# Binder replacements against a RidA family protein

The target is a RidA family protein from Bacteroidota.

Target sequence: MNNKTTIQPETLFDSRPYGFSQVVVVPTGKMVFISGQVAWDAEKQLVGEGDLAVQVHKALENLQSAIESVGGTLEDIVLLHIYLVDYQQEQGAVISNALLKFFNPGSLPASSWICVPGLANPGFLIEIEAQARIE

Starting binder sequence: SDIYILSGNASPELIQAIRQEDPDGIIIVANGMAKAKSPADYYRRFEYALRARLSDEDAERALRLMR

Backbone model:
Amino acid sequence: MNNKTTIQPETLFDSRPYGFSQVVVVPTGKMVFISGQVAWDAEKQLVGEGDLAVQVHKALENLQSAIESVGGTLEDIVLLHIYLVDYQQEQGAVISNALLKFFNPGSLPASSWICVPGLANPGFLIEIEAQARIE
Amino acid sequence: SDIYILSGNASPELIQAIRQEDPDGIIIVANGMAKAKSPADYYRRFEYALRARLSDEDAERALRLMR
């Protein structure tokens, strides 16, 4: 358990079906800044070329590995920045389903989705940057 | 201090309520949906938007946590 509180104010749309919380509150502590994760394996080989569903899954696996390397879990993630290449709205369910698979629906992180024309490598469709707080 | 991470849908009224209830709290506002030329371009826009929504002091506190 951590001290992360997620809040869905009644005056805002319910973001939980999309895989994120409207408000996340944590006490200050050890802040962890996780570089953007992409769909590379450890040998820098692209996983899921042309396939957003496979790429988001791989990026989230890499994110989980990153937070675990400092003794945390995905529950410690408080904010995601999700960069999407040429995002089309019908692709939103692919992202939301992956988030709901990896994160506890009762304690989802906050999130921004940013549409970009490209990432550092032309094969990347998604990059996921994160901030976490651990004790 | 508590850190309040708000989605880009947060209203000025919500921010003001947090400031009144927890004057020492750190507020970070994440944009919900955005377009940018690159991740680096997005961070420049994020900083600008944060400074537009918060006082200079509050924005600097938030940006220090995001760096």

All structures and binding effects described here are computed, not measured.

## The third strand, second helix and chain ends

Is the candidate with p.Lys35Tyr in the binder's third strand and p.Arg67Trp at its C-terminus a better binder than the starting design?

Prediction: No, it is a poorer binder, and the starting design stays. Binder Lys35 only grazes target Ile114 and Cys115, as Arg67 does target Phe33. The candidate cannot be placed reliably on the target, so contacts do not show which aromatic replacement is responsible.

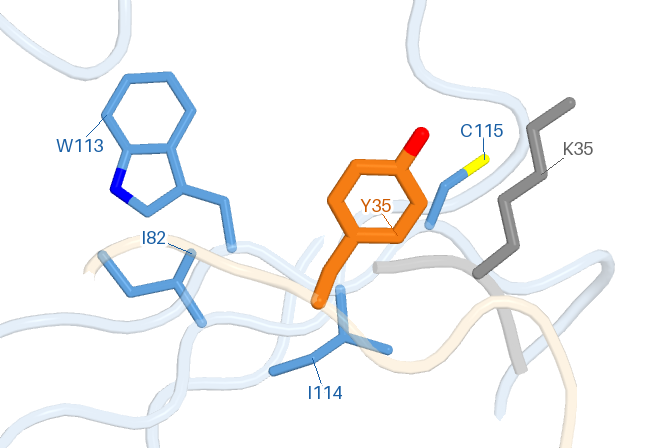
Replacement p.Lys35Tyr laid onto the earlier pose, with the old side chain gray, the new one orange, and target Ile82, Trp113, Ile114 and Cys115 blue. Each close-up shows one of several predicted models, with close polar atoms joined by dashes; the discussion ignores those that don't recur across predictions.

What verdict would you give p.Pro39Arg, in the binder's second helix?

Prediction: Favorable; modelled binding goes up, and Arg39 is carried forward. Proline rests against target Tyr83 and Leu119. Arginine gives up Leu119, keeps Tyr83 and forms a salt bridge with target Glu129. Bringing a positive charge to that carboxylate probably explains the gain.

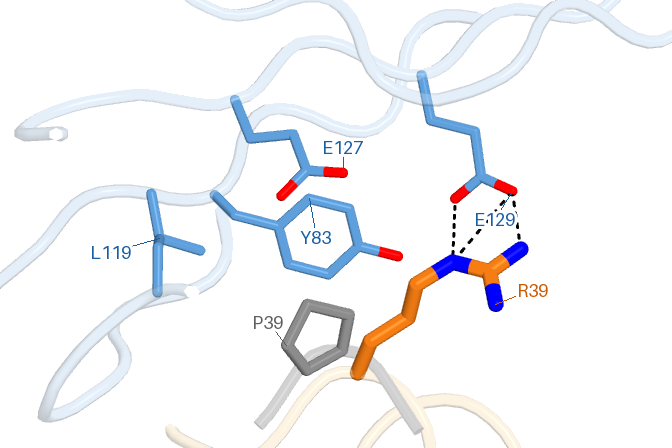
Replacement p.Pro39Arg with target Tyr83, Leu119, Glu127 and Glu129.

Does p.Asp2Phe in the first strand, together with p.Ala30Gly in a loop, improve binding?

Prediction: No, a large regression, and neither is kept. Binder Asp2 lies against target Val25, while Ala30 brushes target Leu79 and Ser112. The new contacts are uncertain. Exposing a hydrophobic ring or loosening the loop could each be costly.

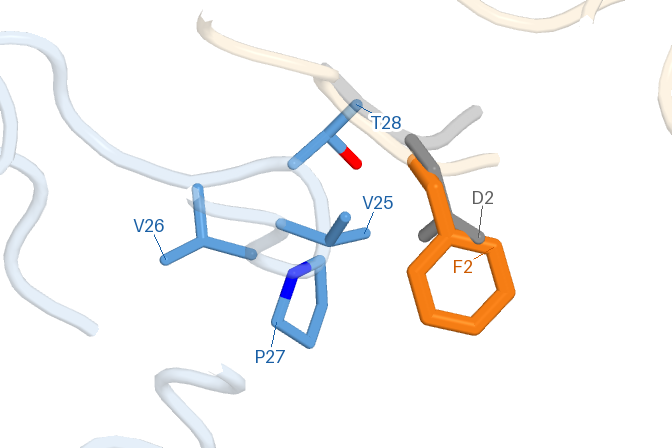
Replacement p.Asp2Phe with target Val25, Val26, Pro27 and Thr28.

## The strand beside target Trp113 to Cys115

Is the p.Met33Trp version, altered in the third strand, a better binder than the best design so far?

Prediction: No, they are about on par, so Met33 stays. Methionine contacts target Tyr87 and Trp113, whereas tryptophan contacts only Trp113. Its broad ring may make up for the lost contact without adding anything more.

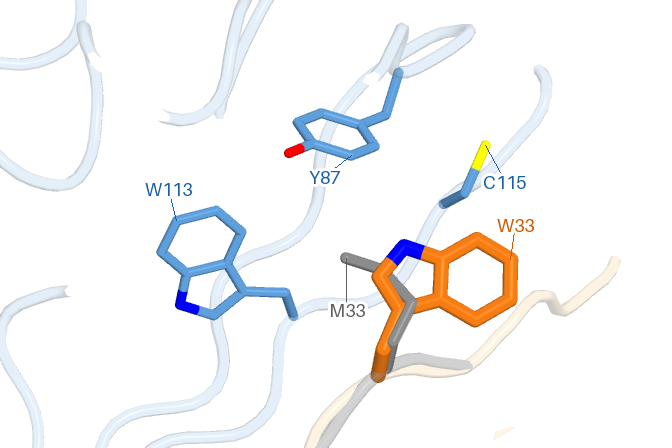
Replacement p.Met33Trp with target Tyr87, Trp113 and Cys115.

How would you judge p.Ala34Lys, at the next position along the strand?

Prediction: Unfavorable; computed binding falls sharply, and lysine is not kept. The backbone of binder Ala34 hydrogen-bonds to the backbone of target Trp113 and Cys115. No dependable arrangement emerges with lysine, whose long, charged side chain may not fit where the strands pair so closely.

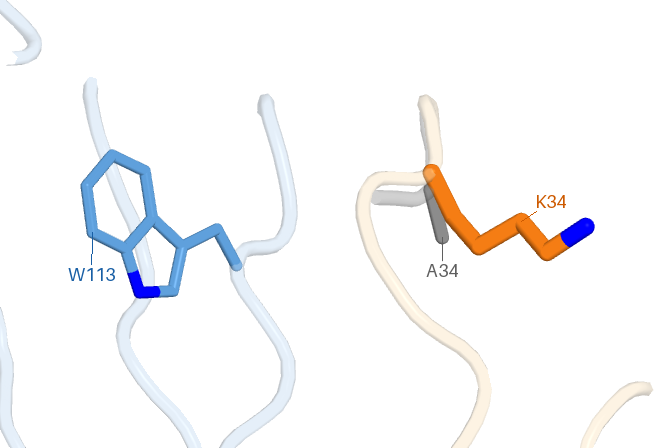
Replacement p.Ala34Lys with target Trp113.

Does p.Met33Gly represent an improvement in binding?

Prediction: No, a large regression, and Met33 again stays. Glycine removes the side chain that meets target Tyr87 and Trp113, and the candidate's placement is unclear. Since tryptophan is tolerated, this position probably needs hydrophobic bulk, although glycine's flexibility may also weaken the strand.

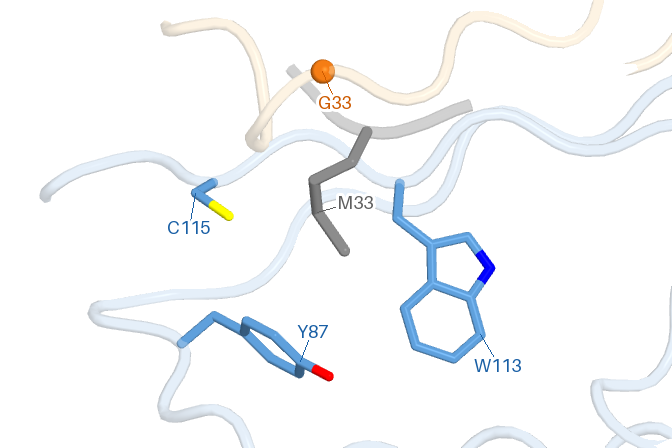
Replacement p.Met33Gly laid onto the earlier pose, with target Tyr87, Trp113 and Cys115.

Does p.Ala36Val, farther along the third strand, make a better binder than the best design so far?

Prediction: No, a poorer one, so Ala36 stays. Both residues make a backbone hydrogen bond with target Cys115, and the candidate even adds a hydrogen bond from binder Tyr42 to target His81. These contacts do not explain the decline.

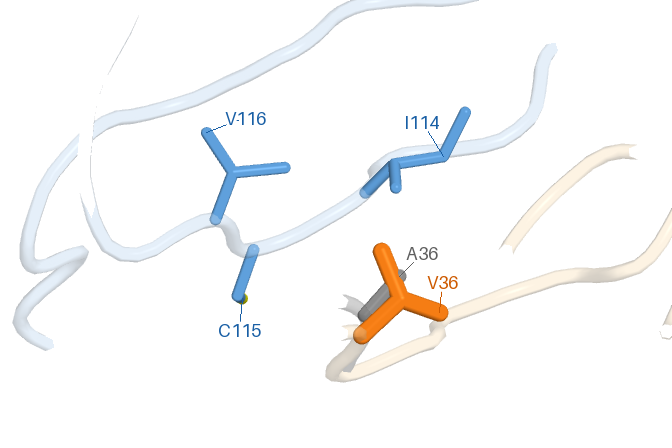
Replacement p.Ala36Val with target Ile114, Cys115 and Val116.

## The first two strands and the loops

What is your verdict on p.Asn9Met, in the loop after the binder's first strand?

Prediction: Neutral; expected binding is essentially flat, and Asn9 stays. Asparagine skims target Leu12, while methionine settles against target Phe13. The hydrogen bond from binder Tyr42 to target His81 appears here too, but the new contacts bring no clear benefit.

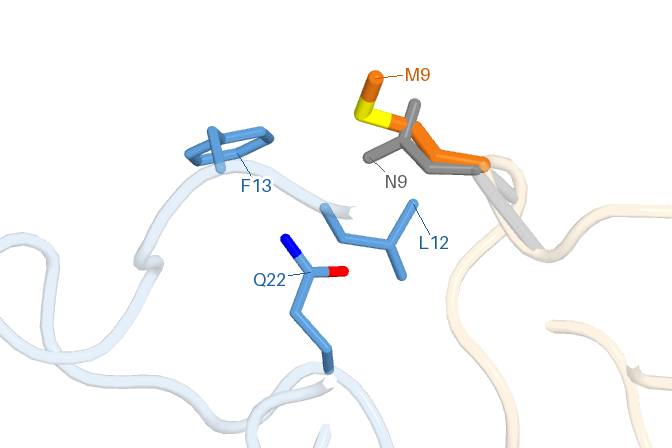
Replacement p.Asn9Met with target Leu12, Phe13 and Gln22.

Is p.Ile28Tyr in the second strand, combined with p.Ser38Leu in a loop, an improvement?

Prediction: No, a large regression, and both are dropped. Binder Ile28 lightly touches target Leu79, and Ser38 has no consistent target partner. The modelled complex is too uncertain to supply new contacts. Either replacement might disturb the binder's own fold.

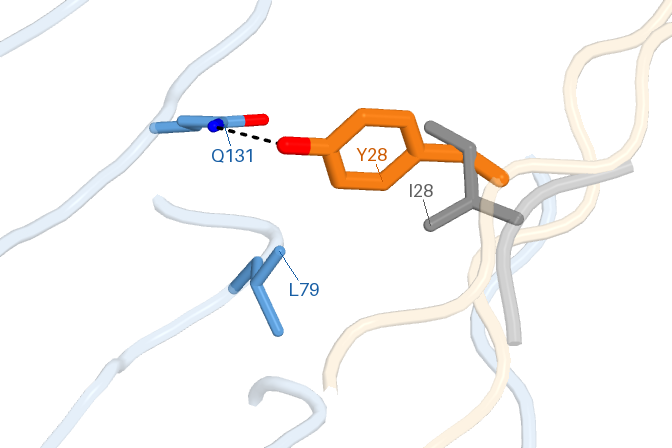
Replacement p.Ile28Tyr with target Leu79 and Gln131.

Is the candidate with p.Tyr4Ile in the first strand and p.Lys37Val in a loop a better binder than the best design so far?

Prediction: No, it is far poorer, and neither is kept. Binder Tyr4 leans on target Val25, and Lys37 just reaches target Pro117. The candidate has no reliable placement. Losing the aromatic ring may matter, but that cannot be separated from losing the lysine.

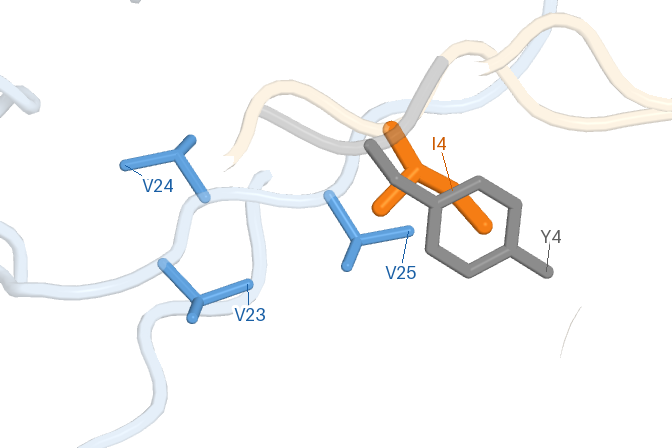
Replacement p.Tyr4Ile with target Val23, Val24 and Val25.

## Around target Leu79 and Ala110 to Ile114

What verdict would you give the loop replacement p.Ala30Leu together with p.Ala34Val in the third strand?

Prediction: Favorable; modelled binding rises, and both join Arg39 in the best design so far. Where Ala30 only brushes target Leu79 and Ser112, leucine nestles against Leu79, Ala110 and Ser111. Val34 keeps the backbone bonds to target Trp113 and Cys115 and adds contact with Ile114. Elsewhere, binder Met33 meets target Cys115, and binder Tyr42 hydrogen-bonds to target His81. Fuller hydrophobic packing is a plausible cause, though neither replacement can be credited alone.

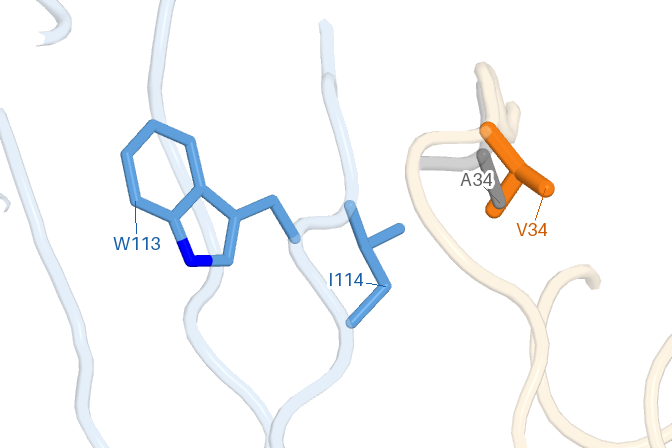
Replacement p.Ala34Val with target Trp113 and Ile114.

Does p.Ser1Gln at the N-terminus, combined with p.Val34Lys, improve binding?

Prediction: No, a large regression, so Ser1 and Val34 stay. Binder Ser1 hydrogen-bonds to target Thr28, and Val34 sits against target Ile114 within the strand pairing. The new contacts are unresolved. Lysine is the likelier cause, since it also fares badly at position 34 alone, but glutamine may contribute.

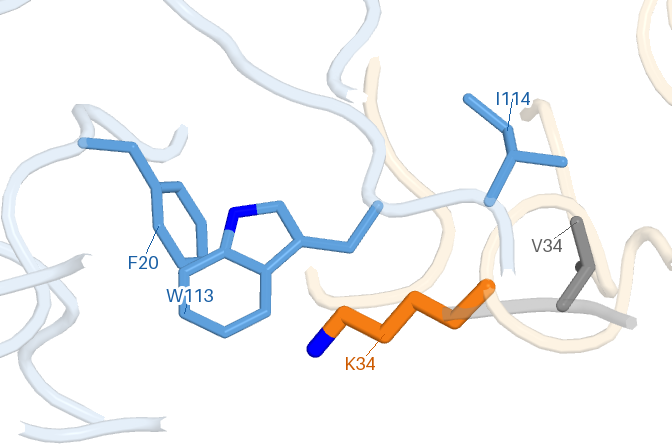
Replacement p.Val34Lys laid onto the earlier pose, with target Phe20, Trp113 and Ile114.

Is the p.Asn31Pro version, altered in the loop before the third strand, a better binder than the best design so far?

Prediction: Yes, it is the better binder, and Pro31 is carried forward. Asn31 has a backbone hydrogen bond to target Ser112, which proline only grazes. Binder Tyr42 gains packing against target Ser112, and binder Phe46 against target His81, while binder Ile5 and Met33 lose packing against target Val24 and Cys115, respectively. Proline restricts the backbone and may hold the loop in a shape that seats the second helix better.

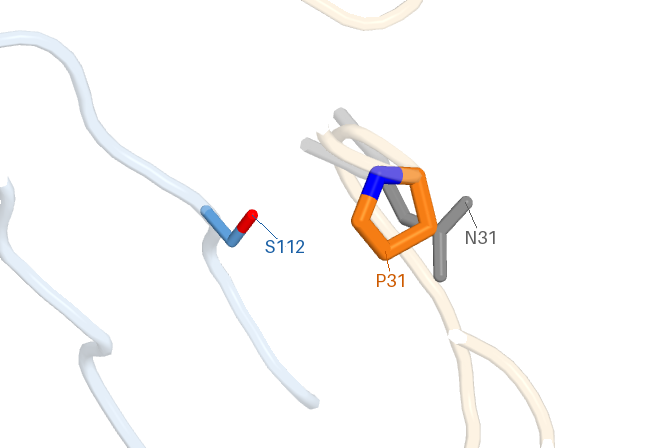
Replacement p.Asn31Pro with target Ser112.

How would you judge p.Leu30Ile, in the same loop?

Prediction: Unfavorable; computed binding goes down, and Leu30 stays. Both isomers contact target Leu79, Ala110 and Ser111. Binder Pro31 gains a backbone hydrogen bond to target Ser112, and binder Met33 regains target Cys115. However, binder Tyr42 loses its hydrogen bond and packing with target Ser112, and binder Phe46 leaves target His81. Branching nearer the backbone may shift the loop at the helix's expense.

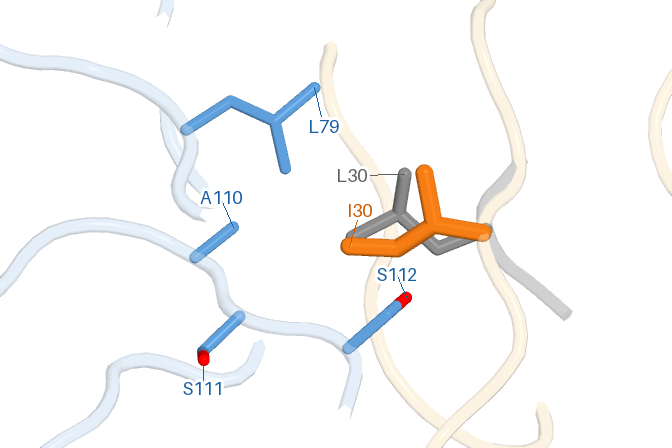
Replacement p.Leu30Ile with target Leu79, Ala110, Ser111 and Ser112.

Does p.Ile5Met in the first strand, with p.Tyr42Asn in the second helix, represent an improvement?

Prediction: No, a large regression, and both are dropped. Binder Ile5 pairs with the backbone of target Val24 and contacts Val78, Leu79 and Ala110. Binder Tyr42 hydrogen-bonds to target His81 and Ser112 and lies against them, Tyr83 and Ile114. The candidate's arrangement is uncertain. Asparagine is probably too short to cover that surface, and flexible methionine may also fit less well.

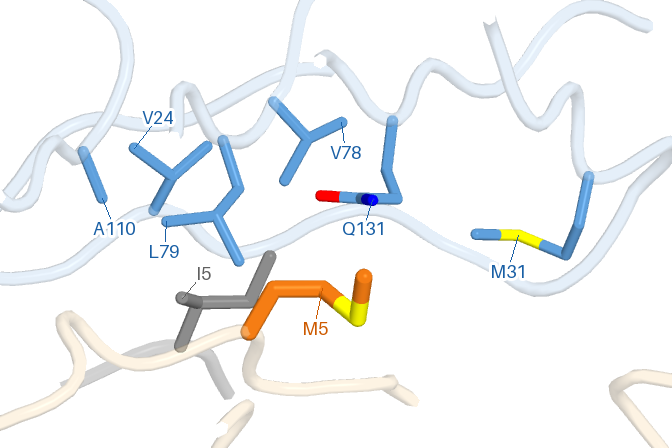
Replacement p.Ile5Met with target Val24, Met31, Val78, Leu79, Ala110 and Gln131.

## Near target Phe13 and His81

Does the loop replacement p.Asn9Tyr make a better binder than the best design so far?

Prediction: No, the two are roughly level, and Asn9 stays. Asparagine now rests against target Leu12, and tyrosine trades that for target Phe13. As with methionine, reaching this ring seems to offer no net advantage.

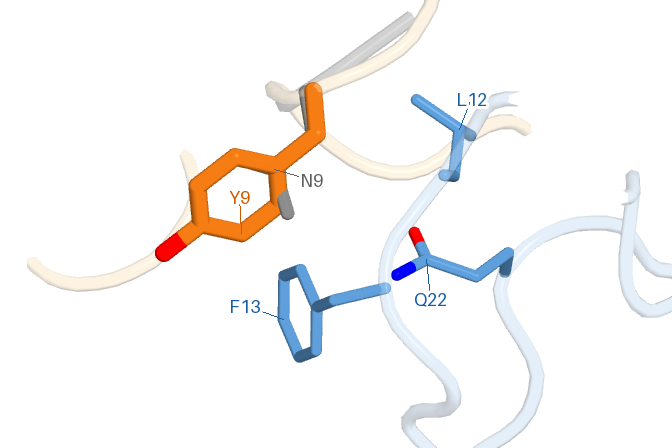
Replacement p.Asn9Tyr with target Leu12, Phe13 and Gln22.

What verdict would you give p.Gly32Tyr, just before the third strand, together with p.Phe46Thr in the second helix?

Prediction: Unfavorable; expected binding drops steeply, and neither is kept. Gly32 only skims target Ser112 and Trp113, whereas Tyr32 contacts target Phe13 and Phe20 and makes a backbone hydrogen bond with Trp113. Binder Pro31 also gains a backbone bond to target Ser112. Against this, Thr46 loses the contact with target His81, and binder Ser7, Leu30 and Met66 lose packing against target Gln22, Ser111 and Gln131, respectively. The cost could come from removing the helix's ring, crowding the loop, or both.

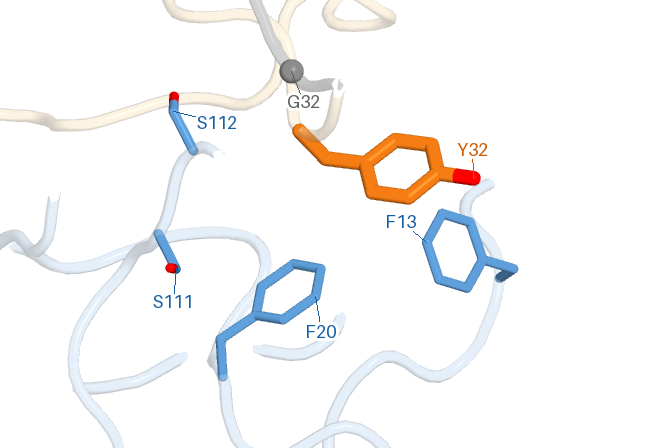
Replacement p.Gly32Tyr with target Phe13, Phe20, Ser111 and Ser112.

## The whole interface

The best design overall carries p.Ala30Leu, p.Asn31Pro, p.Ala34Val and p.Pro39Arg. It is predicted to bind far better than the starting design, and its interface is modelled with confidence.

Final binder sequence: SDIYILSGNASPELIQAIRQEDPDGIIIVLPGMVKAKSRADYYRRFEYALRARLSDEDAERALRLMR

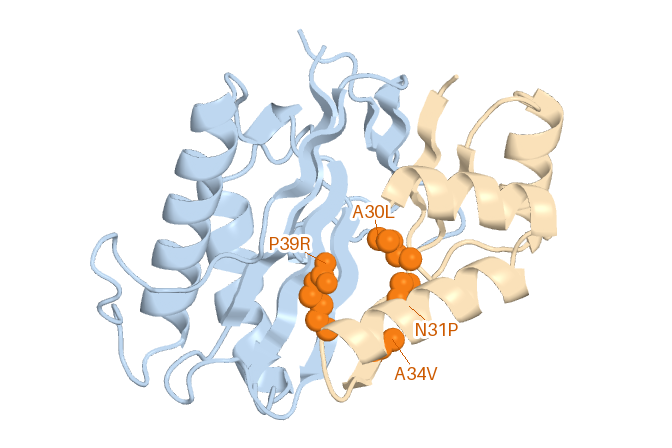
The final complex, with the target pale blue, the binder pale orange and side chains that differ from the start as orange spheres.

The predictions favor a binder that pairs backbones with the target in two places: binder residues 1 to 7 along target Gln22 to Thr28, and binder Val34 and Ala36 along target Trp113 to Cys115. Hydrophobic side chains accompany this pairing. Binder Ile5 and Leu30 cover target Leu79 and Ala110, a bulky methionine or tryptophan at position 33 meets target Trp113, and compact Val34 meets target Ile114. Proline is favored at loop position 31.

On the second helix, the predictions favor arginine at position 39, within reach of target Glu129. They also support keeping aromatic Tyr42 and Phe46 against target His81, although the evidence for these, as for Ile5, comes from paired replacements. Binder Tyr43, never varied, hydrogen-bonds to target His81 and Glu129.

The replacements to avoid, by these predictions, are lysine at binder position 34, glycine at 33, valine at 36 and isoleucine in place of Leu30. Enlarging position 9 to reach target Phe13 changes the contacts without improving computed binding.